Side-chain requirements of a nanobody interface with a SnoaL-like protein

The target was a SnoaL-like domain-containing protein from Pseudomonadota, with the sequence: MTTTQLDDTARNIAVTKALFLAFGAKDIPAILEFLHPEAVIEFYGPTTIPYAGIYRGKDKCERFFERVLSSVDIHQFDAEEFIAERDKVVVTGHLNLTARSTGRSIDSDFVHVITLKDRKWLRFRDFMNTSVAVAAFS

The starting binder was a nanobody (VHH), with the sequence: QVQLVESGGGLVQPGGSLRLSCAASGFNFSDAIMIWVRQAPGKGPEWIAYIDKNVILLRDDSTKGRFTISRDNAKNTLYLQMTSLKPEDTALYYCARGGMKNIQGRYRGPGTQVTVSS

Predicted starting complex, target first:
Amino acid sequence: MTTTQLDDTARNIAVTKALFLAFGAKDIPAILEFLHPEAVIEFYGPTTIPYAGIYRGKDKCERFFERVLSSVDIHQFDAEEFIAERDKVVVTGHLNLTARSTGRSIDSDFVHVITLKDRKWLRFRDFMNTSVAVAAFS
Amino acid sequence: QVQLVESGGGLVQPGGSLRLSCAASGFNFSDAIMIWVRQAPGKGPEWIAYIDKNVILLRDDSTKGRFTISRDNAKNTLYLQMTSLKPEDTALYYCARGGMKNIQGRYRGPGTQVTVSS
């Protein structure tokens, strides 16, 4: 018996869930296994947020995850809904973090818009309530 | 406390087979997402297999159809059946547990070594 009979949307959801679990374990090398070589990560917000900006290519994407994990303590990170169509997965959820630099809380819903190619994340657009994040890092 | 303990690794000749086990405790195993990951010396970890109820994702570009993931919920045990083993399959193999709520936990085992050499 062969190992899998997934359709494309089920595979894209599974890859996305697997990357979320690697992130939860703080396993950056494992996260990188789920990224396309040309991956781009976009966190929309001002430079007050240490991990904001655009990260192009796998080396820069690694730096994004390093900055996130070094800047916050994670208390809650729940992926609640997965909506998939064609090459995209949209994840909605909720996060509760502490900014390490200030000890202040970041409590927000999030929306992640992910484009996949060859079963890897090609583009990751990270949306959340940046006003709360700016306040926490200020 | 969540515990994961892998077993079944060892030294095997090319072309051989191994069945890895991951004994789980401290959580509802049947509801969990389970993953096999391997890490060769000097390399980053490589995700190889994922199971979530009836959804299986296997990294076909690395395994080329030689690996099968399964679970036995009555025994709280995850399995990785490996066949036609090659020297490039040499690595530390470990299982990981997850769910989409509270993803930040550290839920992996210490791993079991697989060495493929003549």
């Amino acid at each position: 018996m062969t190992t899998t009979q997934l359709d494309d949307t089920a595979r894209n959801i599974a890859v996305t869930k697997a990357l979320f679990l690697a992130f939860g374990a703080k396993d950056i090398p494992a996260i990188l296994e789920f990224l396309h070589p040309e991956a781009v990560i976009e966190f929309y917000g001002p430079t007050t947020i240490p991990y904001a900006g655009i990260y192009r290519g796998k080396d820069k994407c690694e730096r994004f995850f390093e900055r996130v994990l070094s800047s916050v303590d994670i208390h809650q990170f729940d992926a609640e809904e997965f909506i998939a169509e064609r090459d995209k997965v949209v994840v909605t959820g909720h996060l509760n973090l502490t900014a390490r630099s200030t000890g202040r809380s970041i409590d927000s819903d999030f929306v992640h818009v992910i484009t996949l190619k060859d079963r890897k994340w090609l583009r990751f657009r990270d949306f959340m309530n940046t006003s709360v994040a700016v306040a926490a890092f200020s | 406390q969540v515990q994961l303990v892998e077993s079944g690794g060892g030294l095997v000749q090319p072309g051989g087979s191994l069945r890895l086990s991951c004994a789980a405790s401290g959580f509802n195993f049947s509801d969990a997402i389970m993953i096999w990951v391997r890490q060769a010396p000097g390399k980053g970890p490589e995700w190889i297999a994922y199971i979530d109820k009836n959804v299986i994702l296997l990294r076909d570009d690395s395994t080329k159809g030689r690996f099968t993931i399964s679970r036995d919920n009555a025994k709280n045990t995850l399995y990785l059946q490996m066949t036609s083993l090659k020297p490039e399959d040499t690595a530390l193999y470990y299982c990981a547990r997850g769910g989409m709520k509270n993803i930040q936990g550290r839920y992996r085992g210490p791993g079991t070594q697989v060495t493929v050499s003549s």

All structures were computed, and every effect on binding is a prediction drawn from them, not a measurement. Residues are numbered sequentially along each chain, without an antibody numbering scheme.

The site combined a helical surface of the target, including A14, K17, A18, F20, L21, E33 and F34, with strand residues around F77 to F82. From the nanobody's CDR2, Y50 and L57 lay against the helical surface, while D52 and R59 formed salt bridges with target K17 and E33, respectively. From CDR3, M100 and I103 reached between helix and strand. Each mutant was compared with the working design, the best sequence up to that point, which was initially the starting nanobody.

The mutation I33F placed an aromatic ring in CDR1, where isoleucine had rested against target L21. It was predicted to weaken binding. The mutant could not be placed on the target with confidence, so its contacts were unknown, although a rigid ring may have been too bulky for the space beside the helix.

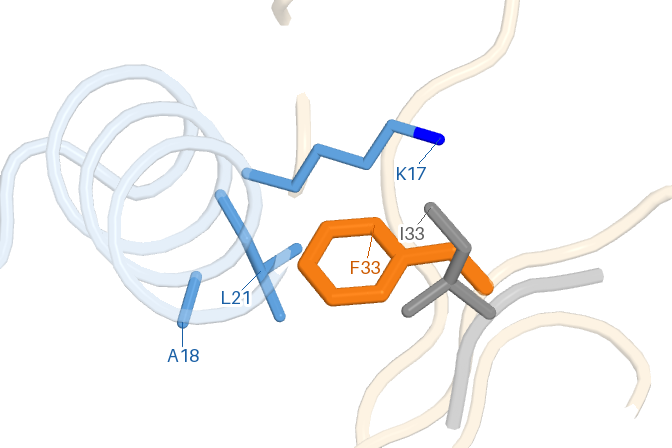
Binder mutation I33F beside target K17, A18 and L21, with the old side chain in gray, the new one in orange and target residues in blue. Only one of the repeated predictions is pictured each time, with dashes for its possible hydrogen bonds; the text follows the consensus of the predictions, so the two can differ.

M100W enlarged a CDR3 methionine that nestled among target K17, F20, L21, A79 and F82 and shared a backbone hydrogen bond with A79. By the model, this mutant was less likely to bind. No reliable complex emerged. Methionine can bend to follow an irregular hydrophobic recess, and the broad indole of tryptophan plausibly could not.

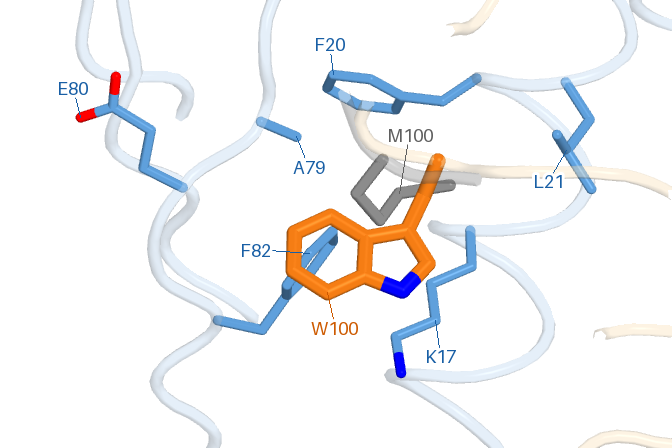
Binder mutation M100W among target K17, F20, L21, A79 and F82.

G98L and I103F were introduced together in CDR3. The glycine had only grazed target L21, whereas the isoleucine had fitted against target F20, G24 and F77. The modelled interface deteriorated, and the binding geometry became uncertain. Lost loop flexibility at position 98 or crowding at position 103 could have been responsible, but the two effects could not be separated.

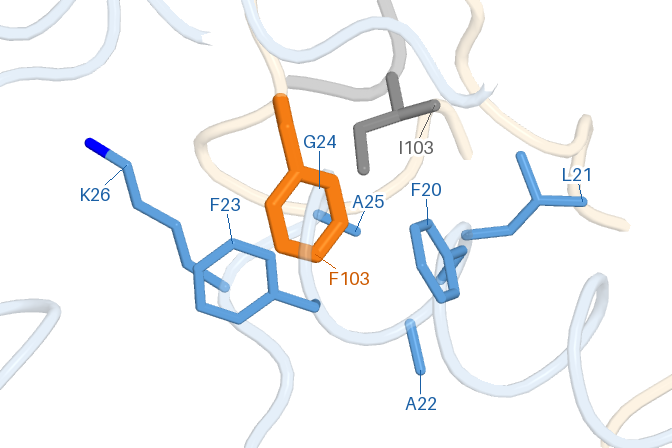
Binder mutation I103F, laid onto the earlier design's pose, near target F20, F23 and G24.

R59Q substituted a neutral amide for the CDR2 arginine that lay against target E33 and formed a salt bridge with it. The change was predicted to diminish binding greatly, and it left no dependable placement of the nanobody. Because glutamine is shorter than arginine and uncharged, the result suggested that the ion pair helped to secure this side of the interface.

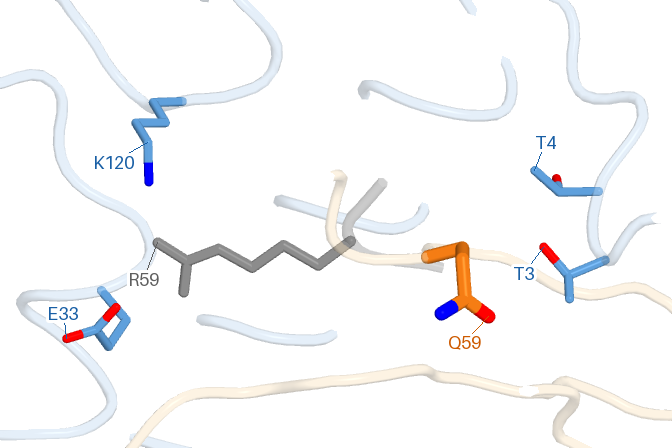
Binder mutation R59Q, superimposed on the earlier design's pose, with target T3, T4, E33 and K120.

L57Y altered the CDR2 leucine that covered target R11, A14 and V15. The mutant was far less likely to bind, by the model, and no trustworthy contacts could be assigned to the tyrosine. Alanine and valine allow a neighbouring chain to approach a helix closely, so this patch probably suited a compact aliphatic group better than a long ring with a polar tip.

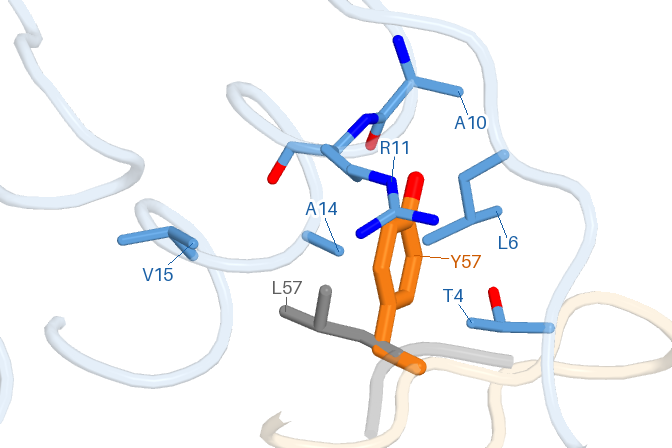
Binder mutation L57Y, laid onto the earlier design's pose, near target A10, R11, A14 and V15.

Y50R and R59H changed both the tyrosine lying over target A14 and A18 and the arginine paired with target E33. The modelled interface deteriorated severely, with no well-defined orientation remaining. Arginine at position 50 would bring charge to a nonpolar patch near target K17, while the mostly neutral histidine would be a poor partner for glutamate. Either could have contributed.

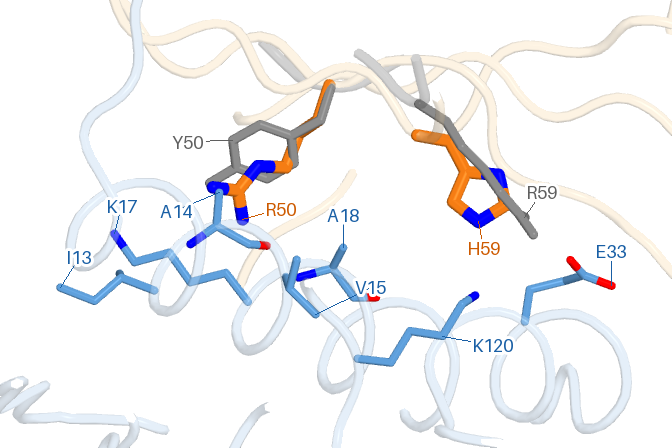
Binder mutations Y50R and R59H, superimposed on the earlier design's pose, with target A14, K17, A18 and E33.

Another mutant combined L57V, which shortened the side chain over target R11, A14 and V15, with R59Y, which replaced the partner of target E33. This pair was predicted to weaken binding substantially. The complex was too uncertain to interpret. Tyrosine could not have preserved the salt bridge, and valine may have fallen short of the helix, but the share of each was unknown.

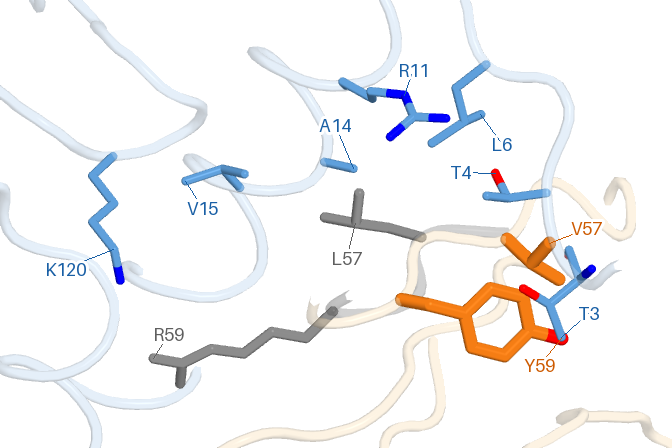
Binder mutations L57V and R59Y, laid onto the earlier design's pose, near target L6, R11, A14 and V15.

V55F and L57Q altered two aliphatic residues of CDR2, the valine touching target L6 and the leucine touching target R11, A14 and V15. The model made this mutant much less likely to bind and gave it no credible position on the target. A polar amide on a hydrophobic patch was one possible cost, and the added bulk at position 55 was another.

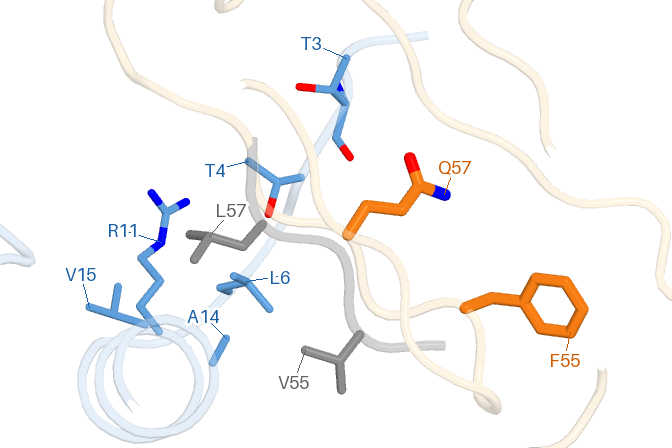
Binder mutations V55F and L57Q, superimposed on the earlier design's pose, with target L6, R11, A14 and V15.

Y50K was paired with M100L. The tyrosine had covered target A14 and A18, and the methionine had occupied the recess around target F20, L21 and F82. Together the mutations were predicted to diminish binding sharply, and the new contacts could not be established. Lysine lacks the flat face of tyrosine, and leucine branches where methionine is slender, so the fit may have suffered at either position.

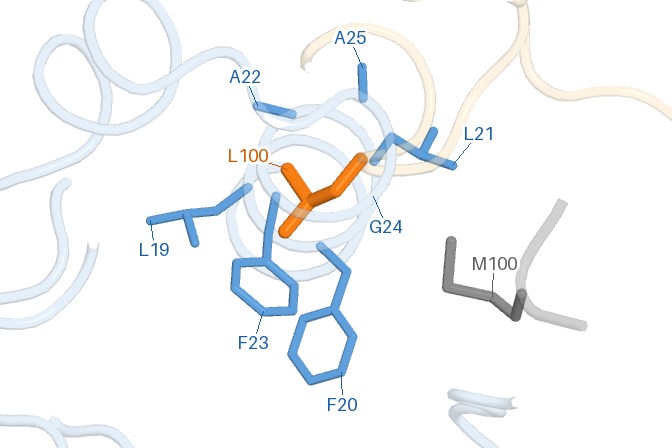
Binder mutation M100L, laid onto the earlier design's pose, near target F20, L21, F23 and G24.

I33Y and I56L replaced two isoleucines, the first in contact with target L21 and the second, in CDR2, without a consistent target partner. The modelled interface deteriorated, and the nanobody's placement was again unreliable. The result agreed with I33F in suggesting that position 33 accommodated rings poorly, although a contribution from I56L could not be excluded. The starting nanobody remained the working design.

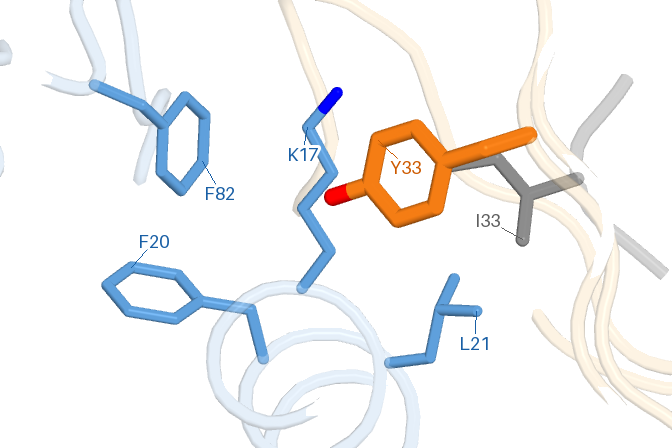
Binder mutation I33Y beside target K17, F20, L21 and F82.

I56A reduced that same CDR2 isoleucine, which had no persistent contact with the target, to a methyl side chain. It was predicted to strengthen binding greatly, and the mutant became the working design. The backbone of A56 formed a hydrogen bond with target R11. Elsewhere, binder V55 came to lie against R11, binder Y50 gained a hydrogen bond to the backbone of target A14, and binder N102 made a backbone-to-backbone hydrogen bond with target F77. Since these gains involved the main chain and other residues, the benefit was probably indirect: removing a bulky, branched side chain may have allowed CDR2 to settle against the helix.

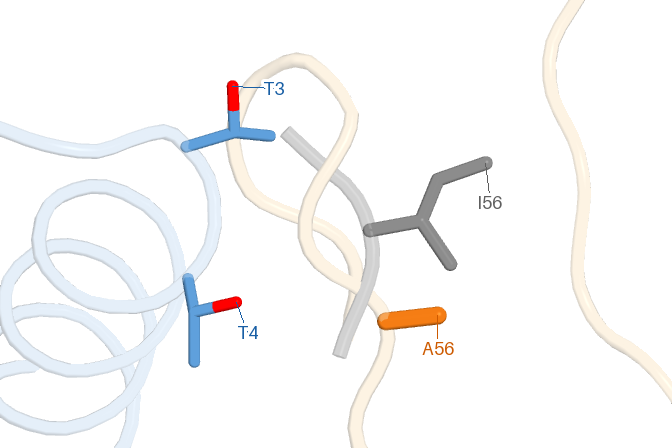
Binder mutation I56A with target T3 and T4.

On the I56A background, K101L replaced a CDR3 lysine that only brushed target F77 and D78. The resulting nanobody was far less likely to bind, by the model, and had no convincing bound arrangement. The lysine's sparse contacts did not explain so large an effect. Attraction to the acidic D78, which would not require close packing, may have mattered, as may the cost of exposing leucine to solvent.

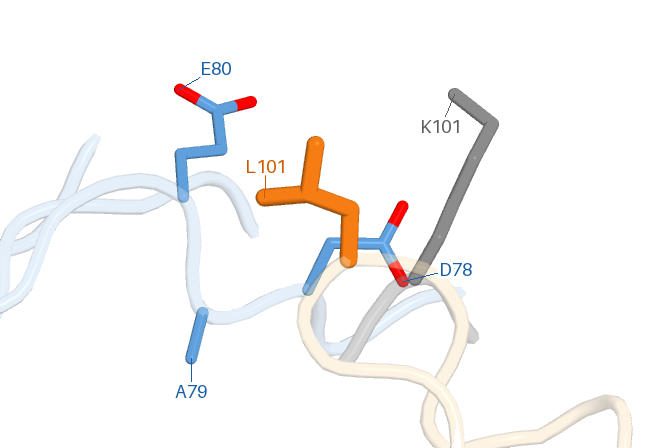
Binder mutation K101L beside target D78, A79 and E80.

R59K and M100Y exchanged the partner of target E33 for another basic residue and put a ring where methionine had contacted target K17, F20, L21, A79 and F82. The modelled interface deteriorated markedly. K59 kept the salt bridge, but Y100 packed against only K17 and F82 and lacked the backbone hydrogen bond to A79. Binder N102 and I103 also lost their backbone bonds with target F77, and I103 lost contact with target F20. The losses clustered in CDR3, suggesting that tyrosine had pushed the loop off the strand. That reading agreed with M100W, though neither mutation in this pair was tested alone.

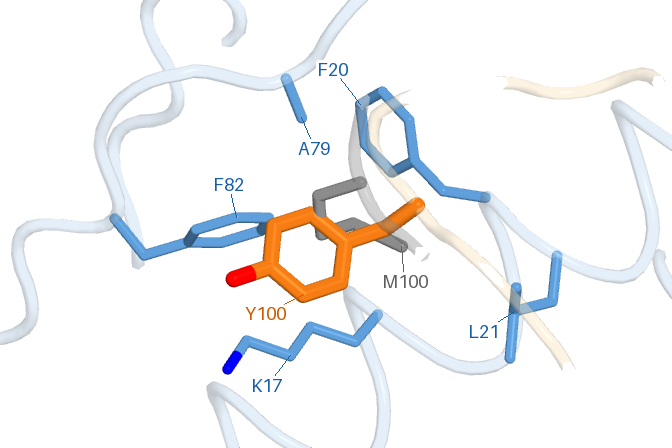
Binder mutation M100Y among target K17, F20, L21, A79 and F82.

R59W put a large aromatic side chain in place of the arginine paired with target E33. It was predicted to weaken binding considerably. The tryptophan lay against target A18 and F34, and binder W47 gained contact with target L21. However, the salt bridge disappeared, as did two contacts that had accompanied I56A, the hydrogen bond from binder Y50 to target A14 and the packing of binder V55 against target R11. Added hydrophobic contact apparently did not repay these losses, even though binder D61 was no longer close to the like charge of E33.

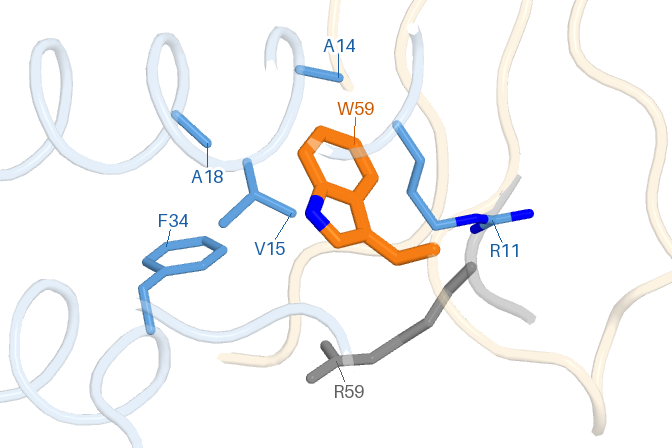
Binder mutation R59W, with the old binder laid onto the new pose, near target A14, V15, A18 and F34.

G99D and G105I gave side chains to two CDR3 glycines, of which the first lightly touched target L21 and the second had no stable target contact. The pair was predicted to boost binding, and both mutations joined I56A in the working design. I105 packed against L21, while D99 still only skimmed it. Binder N102 gained a hydrogen bond to the backbone of target F77. In exchange, binder W47 and Y50 lost their contacts with target A30 and K17, respectively, and binder Q104 lost a hydrogen bond to the backbone of target H75. Fuller burial of L21 and a less flexible loop were both plausible benefits, but neither mutation could be credited individually.

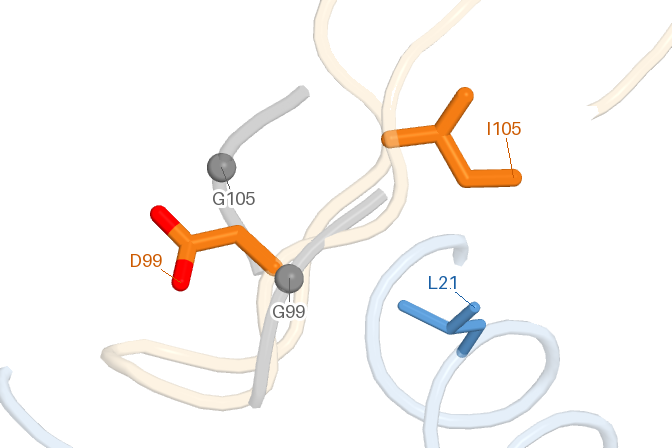
Binder mutations G99D and G105I with target L21.

Y50E introduced a carboxylate in place of the tyrosine, which in this working design rested on target A18 and L21. The mutation was predicted to diminish binding severely. The nanobody adopted a different pose, in which E50 made only marginal contact with target K17. A nearby opposite charge seemed to be no substitute for a ring covering the nonpolar face of the helix, a view consistent with the double mutants that carried arginine or lysine here.

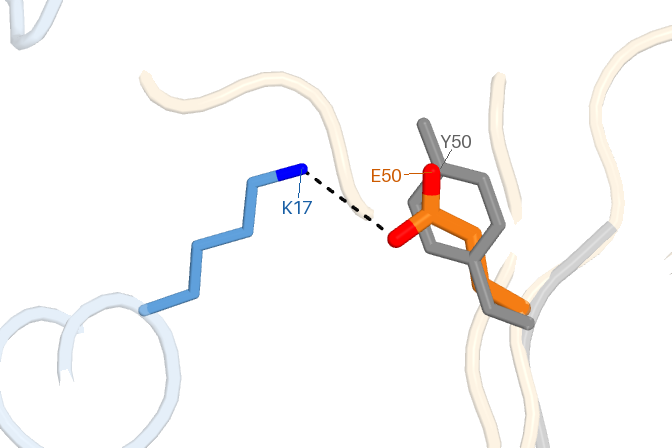
Binder mutation Y50E, with the old binder laid onto the new pose, beside target K17.

R59Y, previously combined with L57V, was examined as a single change to the arginine that bridged to target E33. By the model, the mutant was less likely to bind than the working design. Y59 contacted target A18 and F34 and formed a hydrogen bond to the A18 backbone. Binder W47 shifted from target F34 to L21, A22 and A25, while binder I33 lost contact with target K17 and binder I105 with L21. As with tryptophan, the new interactions apparently failed to offset the missing ion pair and the rearranged packing.

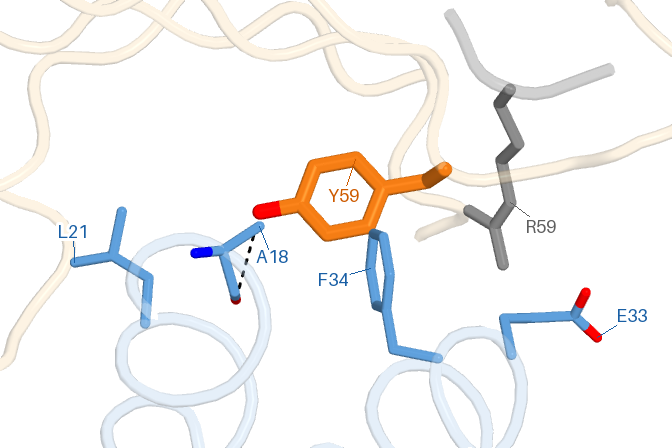
Binder mutation R59Y among target A18, L21, E33 and F34.

The best design overall carried I56A, G99D and G105I, and had the sequence: QVQLVESGGGLVQPGGSLRLSCAASGFNFSDAIMIWVRQAPGKGPEWIAYIDKNVALLRDDSTKGRFTISRDNAKNTLYLQMTSLKPEDTALYYCARGDMKNIQIRYRGPGTQVTVSS

Its interface was modelled with confidence, and it was predicted to bind far better than the starting nanobody.

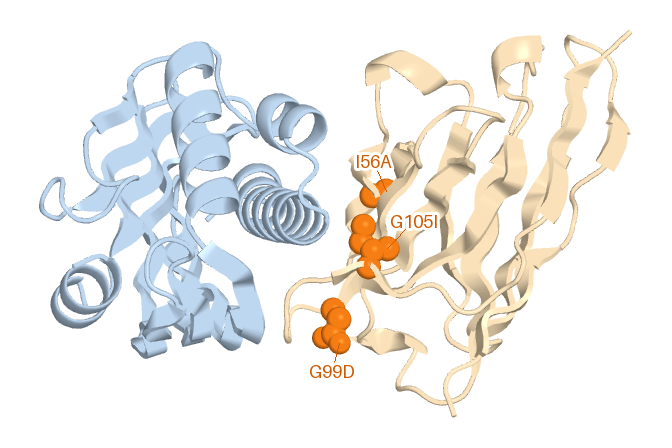
The whole final complex, with the target in pale blue, the binder in pale orange and the side chains that differ from the start as orange spheres.

Taken together, the predictions favored a binder that covered the target's helical face with closely fitting hydrophobic groups: an aromatic Y50 over target A18 and L21, and aliphatic V55 and L57 along the stretch from target A10 to V15. Binder I33 and W47 added packing against target K17 and F34. Complementary charges surrounded this surface, with binder D52, R59 and K101 paired to target K17, E33 and D78, respectively. At the strand, the favored arrangement was a flexible M100 and an aliphatic I103 beside target F20, with the CDR3 backbone hydrogen-bonded to target F77 and A79. The models also preferred a small residue at binder position 56, and D99 together with I105 over the two glycines. They argued against rings at binder positions 33, 57 and 100, a charge at position 50, and loss of the positive charge at 59 or 101, even where a replacement at 59 made new contacts of its own.